# Mutating a helical minibinder against a cupin domain protein

The target is a cupin domain-containing protein from Actinomycetes, or possibly one domain of it. The binding site is mostly loops, mixing acidic side chains with aromatic and aliphatic patches.

Target sequence: MSTAPHRPDPATDGGGRTCAGEGFHPHLPAPDAAGPDAAVPLRARLHHIRADALDGDTAQTGGMRRFAAISGGTVGSEKLWMGQTHVAPATASSDHHHGESETAIHVVSGHPEFVFLDHSSGEPVEVRLRTGPGDYIFVPPYVPHREENPDPAHEAVVVIARSTQEAIVVNLPSLHAEPPTAP

The starting minibinder, 67 residues long: SLRERQKRMLDMYTRQTLDWYAEKLAELAQARKARGGLTKAEARRERNSKEGYQRVLALLRANQAAQ

This is the structural model for those sequences.
């Protein structure tokens, strides 16, 4: 399902860039102090990530094994991240949200459940969505939730796509946590 | 009011997300200090996190300005 606590994602920045142009940009401002300019290259190909070649070098947390397929590190994507998560039997995530990430989930196998507070009717009501293979879940930015695999014997497998390269997981003490009212 | 509660919740969530990015950047700064540089993957994560931090900071400021 979505992520447990922080994982070491690949990072790409060497601390800055320079725009030290040999390119023909006569009216551009002075280059930044970063390294050599990279013009945005035209991309030369499609990338095919085979199912047996997923990138397992991801943060591992108890009960969840996560694999990257489409990421900055694997295919040079800038916006999309997509991968697969195997959720062990009888496993639940913390309550959390994903910051500004939009997260899409496709259930490949199993019957994972997703718990959140529904604010659409005024006072929040806890809702549990029970899913099965072929189902989709969309998690909007900042919405607190958790995922669970309640099956005592079988793992759940989900495909995750998200709008940020970073796996943002902001853990919460509960779904019901509210900010303190200013004194 | 419900609107005031939602505004406070968004303020809290964006601050938490800024803290998350700040923590990741601090981890990378420590790694840079300890090893004298970052791997290519870590440098990418640093750039992404700086950009993410700025995006979320802009949202926080916009939410604070809304009445």
């Amino acid at each position: 399902m979505s992520t447990a606590p922080h994982r070491p994602d690949p990072a790409t920045d060497g601390g800055g860039r320079t725009c030290a142009g040999e390119g023909f940009h006569p009216h551009l401002p002075a280059p930044d102090a970063a390294g050599p300019d990279a013009a945005v290259p035209l991309r030369a190909r499609l990338h095919h990530i085979r199912a047996d070649a997923l990138d397992g070098d991801t943060a591992q947390t108890g009960g969840m094994r996560r694999f990257a397929a489409i990421s900055g590190g694997t295919v040079g994507s800038e916006k999309l991240w997509m991968g697969q998560t195997h959720v062990a039997p009888a496993t639940a995530s913390s309550d959390h949200h994903h910051g500004e990430s939009e997260t899409a989930i496709h259930v490949v196998s199993g019957h994972p459940e997703f718990v959140f507070l529904d604010h659409s009717s005024g006072e929040p009501v806890e809702v549990r969505l029970r899913t099965g293979p072929g189902d989709y879940i969309f998690v909007p930015p900042y919405v607190p939730h958790r995922e669970e695999n309640p099956d005592p014997a079988h793992e759940a497998v989900v495909v995750i796509a998200r709008s940020t390269q970073e796996a943002i997981v902001v853990n919460l003490p509960s779904l019901h946590a509210e900010p303190p009212t200013a004194p | 009011s419900l609107r005031e509660r939602q505004k406070r919740m968004l303020d809290m969530y964006t601050r938490q997300t800024l803290d998350w990015y700040a923590e990741k950047l601090a981890e990378l700064a420590q790694a840079r200090k300890a090893r004298g540089g970052l791997t290519k993957a870590e440098a990418r994560r640093e750039r992404n996190s700086k950009e993410g931090y700025q995006r979320v900071l802009a949202l926080l400021r916009a939410n604070q300005a809304a009445q």

Every structure and outcome here comes from a model's prediction, and none has been measured.

At the start, the binder's first helix runs past target E178, Y142, H97 and the stretch from E166 to V170. Its second helix adds contacts around target E100 and E166. Each round mutates the best design so far, and residues belong to the binder unless marked as the target's.

## Round 1: Y21N

In simulations of the complex, the Y21N variant is predicted to bind far less favorably than the starting design. Y21, in helix 1, hydrogen-bonds to target E100 and rests against target E100 and I168. The variant cannot be placed reliably, but asparagine is probably too short to do either job. Y21 stays.

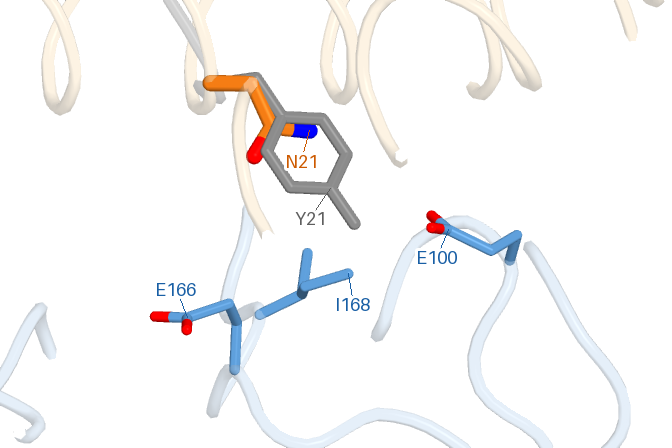
Y21N laid onto the earlier pose, with the old side chain gray, the new one orange and target E100, E166 and I168 blue. Here and below, any dashes link polar atoms that lie close in one sampled model; the text follows the consensus of the predictions, so the two can differ.

## Round 2: R47F

If you make R47F, predicted binding goes down sharply. R47, in helix 2, has no lasting target contact, and the mutant has no dependable binding mode, so contacts don't explain the loss. Arginine stays.

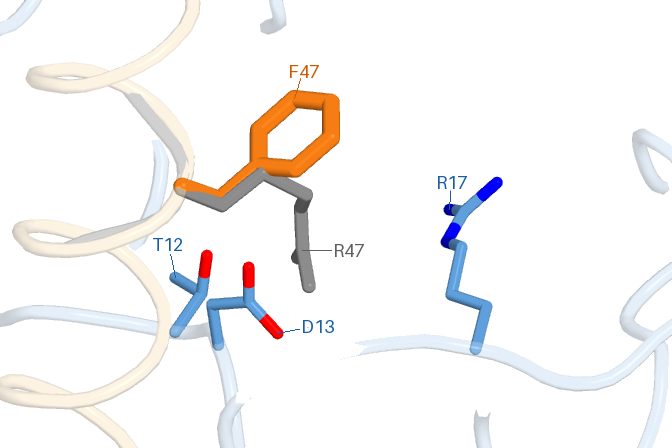
R47F laid onto the earlier pose, with target T12, D13 and R17.

## Round 3: D11E

Honestly, the D11E mutant looks like an improvement in the model, and it is carried forward. Neither side chain steadily touches the target from this helix 1 position, and T14 even loses its packing against target Y142. Glutamate suits helices better than aspartate, which might account for a gain the contacts cannot.

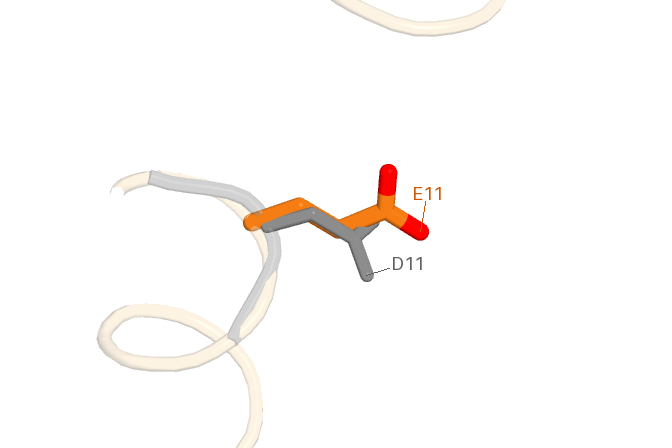
D11E, with no target residue close enough to draw.

## Round 4: T39S

In the T39S variant, computed binding is weaker than in the best design so far. This loop position makes no steady target contact before or after. Threonine's extra methyl might help shape the turn between the helices, but that is a guess. T39 stays.

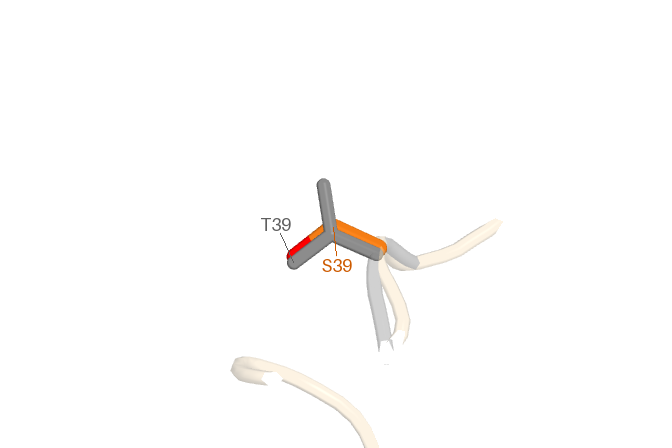
T39S, with the old binder laid onto the new pose and no target residue near enough to draw.

## Round 5: M12W

Introduced into the best design so far, M12W produces a predicted gain in binding and is kept. M12, in helix 1, lies against target E178 and P179, while tryptophan covers target A177 through P180. Aromatic rings stack well on prolines, which likely helps here.

The binder also shifts. M9 leaves target H119, and the salt bridge from R5 to target E178, seen in the starting design, shows up again.

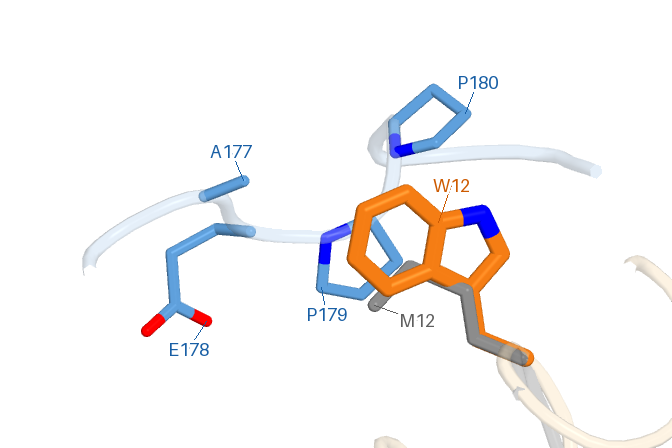
M12W beside target A177, E178, P179 and P180, with the old binder laid onto the new pose.

## Round 6: T14M

It seems from the prediction that the T14M variant binds more strongly than the best design so far. T14, in helix 1, only grazes target Y142, whereas methionine settles against it as the pose shifts. A longer, flexible, nonpolar side chain plausibly closes the gap to the ring. T14M joins D11E and M12W.

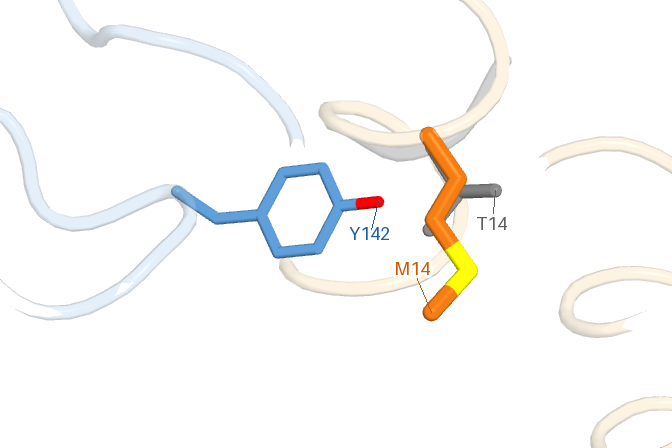
T14M beside target Y142.

## Round 7: L10F

The L10F variant is predicted to bind less favorably than the best design so far. Both side chains meet target Y142 from helix 1, so the contacts give no clear reason. The bulkier, flat ring may simply fit less well, and leucine stays.

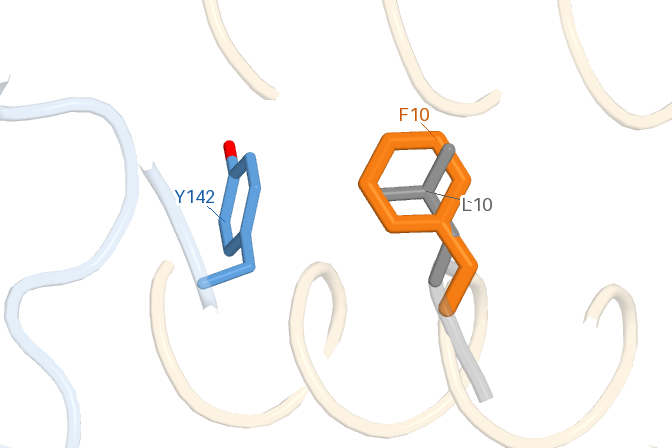
L10F beside target Y142.

## Round 8: T17Y

Make T17Y, and expected binding drops steeply. T17, in helix 1, sits against target G99, and a glycine offers only backbone to lean on. Tyrosine is probably too large for such a close approach, though the variant gives no reliable complex to inspect. T17 stays.

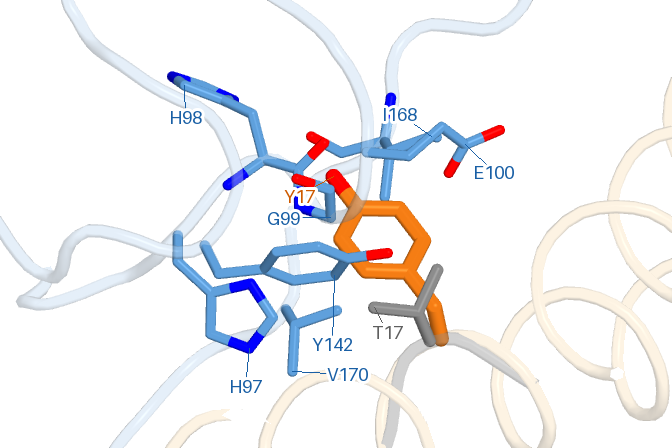
T17Y laid onto the earlier pose, near target H97, G99, E100, Y142 and I168.

## Round 9: M14Y

The M14Y mutant looks like a big step backward in the prediction. M14 nestles against target Y142, but with tyrosine there the binder's placement becomes uncertain. Threonine also does worse than methionine, so this position may need both reach and flexibility. M14 stays.

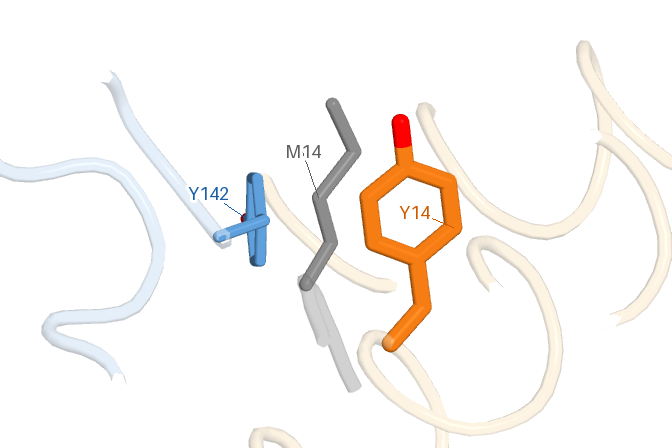
M14Y beside target Y142.

## Round 10: Y53I

In the Y53I variant, modelled binding is about as strong as in the best design so far. Neither residue holds a target contact from this spot in helix 2. Nearby V56 loses its packing against target E100 at little apparent cost. The mutation is not carried forward.

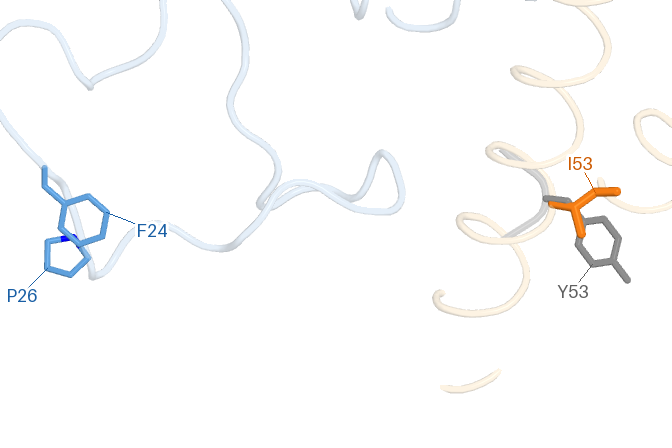
Y53I with target F24 and P26.

## Round 11: R45Y

R45Y produces a loss in predicted binding, so arginine stays. Both residues lean on target E166 from helix 2, but in the mutant N48 loses its hydrogen bond to that glutamate and its packing against target Q165. Those losses, along with removing a positive charge beside an acidic residue, are the likely cause.

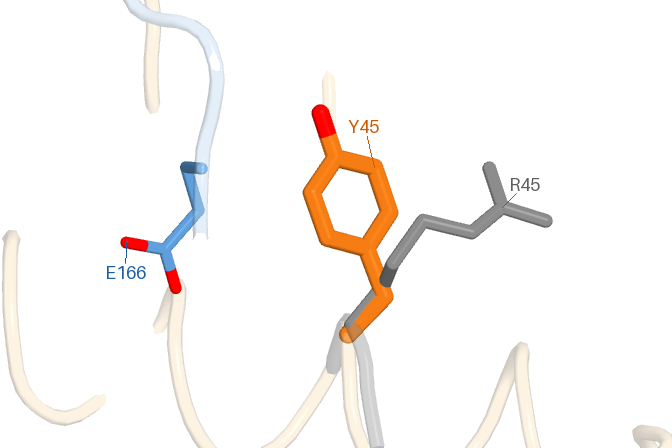
R45Y beside target E166.

## Round 12: T17H

It seems from the prediction that the T17H variant binds far less strongly than the best design so far. Histidine keeps threonine's contact with target G99 and adds target E100, Y142 and I168, with hydrogen bonds to the E100 backbone and to Y142.

Meanwhile, Y21 loses its packing against target E100 and I168. The larger residue appears to gain its contacts by crowding out a valuable neighbor, so always check what happens one helical turn away. T17 stays.

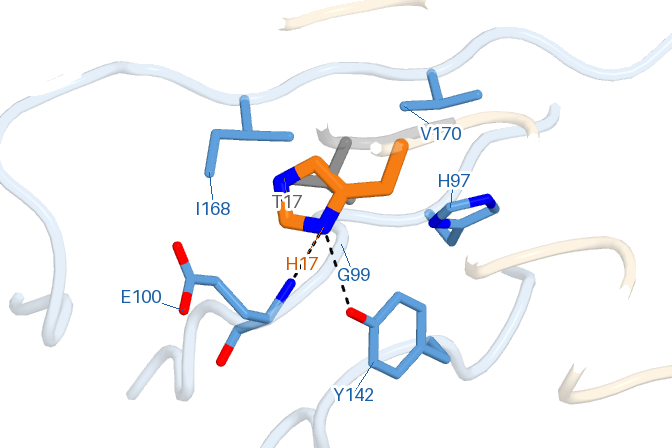
T17H among target H97, G99, E100, Y142 and I168.

## Round 13: W20I

In simulations, the W20I variant is predicted to bind about as favorably as the best design so far. W20, in helix 1, covers target E166, A167, I168 and V170 and hydrogen-bonds to the backbone of target V169. Isoleucine keeps only the I168 contact, and N48 loses its hydrogen bond to target E166.

However, Y21 and K24 now pack against target E166, and K24 forms a salt bridge with it. That may offset the missing ring. With no net gain, W20 stays.

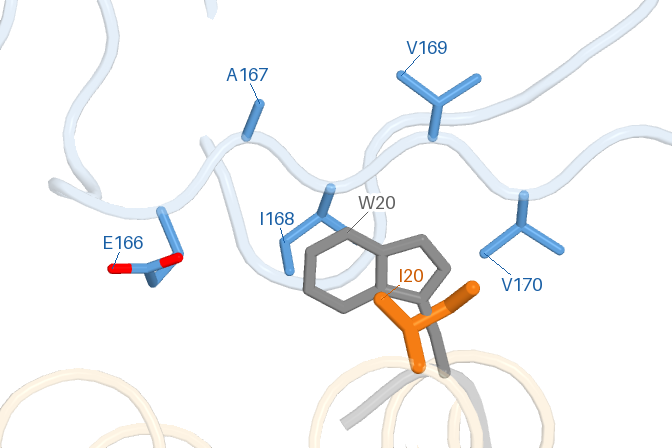
W20I beside target E166 through V170.

## Round 14: T17K

If you make T17K, computed binding falls a long way. The fit of T17 against target G99 gives way to a complex the model cannot settle on. Lysine might seem a good partner for nearby target E100, but like tyrosine and histidine it probably needs more room than there is. T17 stays.

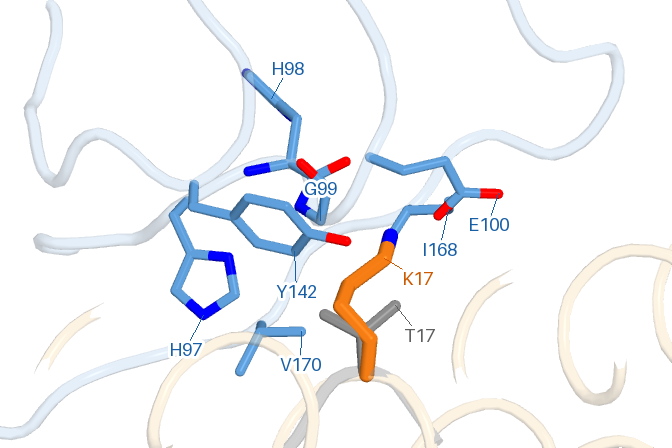
T17K laid onto the earlier pose, near target H97, G99, E100, Y142 and I168.

## Round 15: W12L

Honestly, the W12L mutant looks like a major step backward in the model, and W12 stays. Tryptophan spans target A177 through P180, while leucine reaches only P179. M9 also slips off target E178 and returns to target H119. Both leucine and methionine trail tryptophan, which suggests that a broad ring matters more here than hydrophobicity alone.

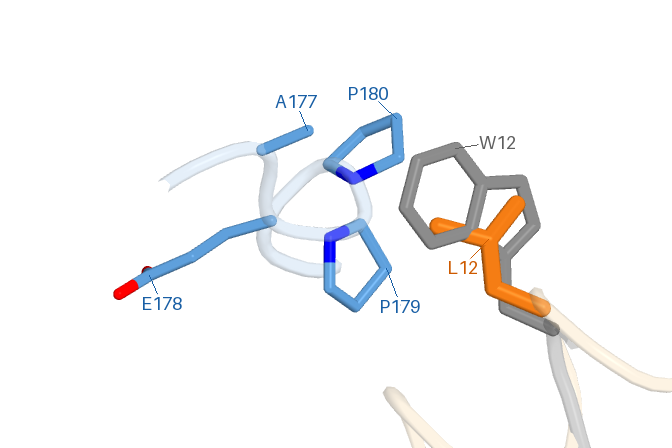
W12L beside target A177, E178, P179 and P180.

## The final design

The best design overall carries D11E, M12W and T14M: SLRERQKRMLEWYMRQTLDWYAEKLAELAQARKARGGLTKAEARRERNSKEGYQRVLALLRANQAAQ

It is predicted to bind far better than the starting design, and its interface is modelled with confidence.

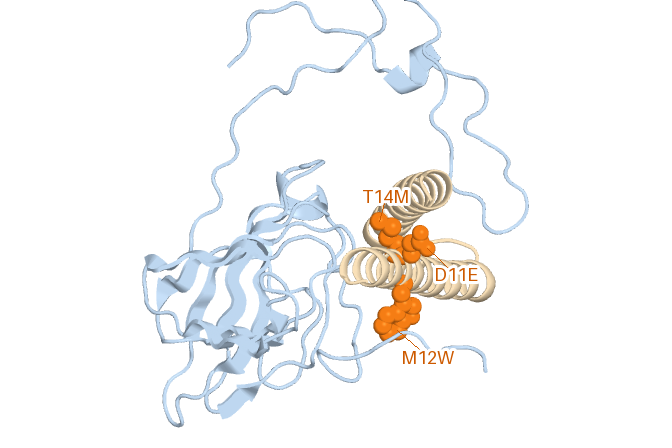
The final complex, with the target pale blue, the binder pale orange and the side chains changed by D11E, M12W and T14M as orange spheres.

## What this target wants from a binder

The predictions favor a first helix that carries most of the interface, with side chains sized to each patch. That means tryptophan at 12 over target P179 and P180, leucine at 10 and methionine at 14 against target Y142, compact threonine at 17 against target G99, and tyrosine at 21 bridging target E100 and I168. Position 20 accepts tryptophan or isoleucine. Y13 and Q16 both engage target H97, though neither is tested.

Around that core, the modelled interface pairs basic and polar residues with glutamates: R5 and R8 with target E178, R55 with target E100, and R45 and N48 with target E166. Of these, only R45 is tested directly.

The predictions argue against larger residues at 17, asparagine at 21, smaller nonpolar residues at 12, and the aromatic swaps tried at 10, 14 and 45. They also favor E11, T39 and R47, so don't assume a position is free to change just because it makes no steady contact with the target.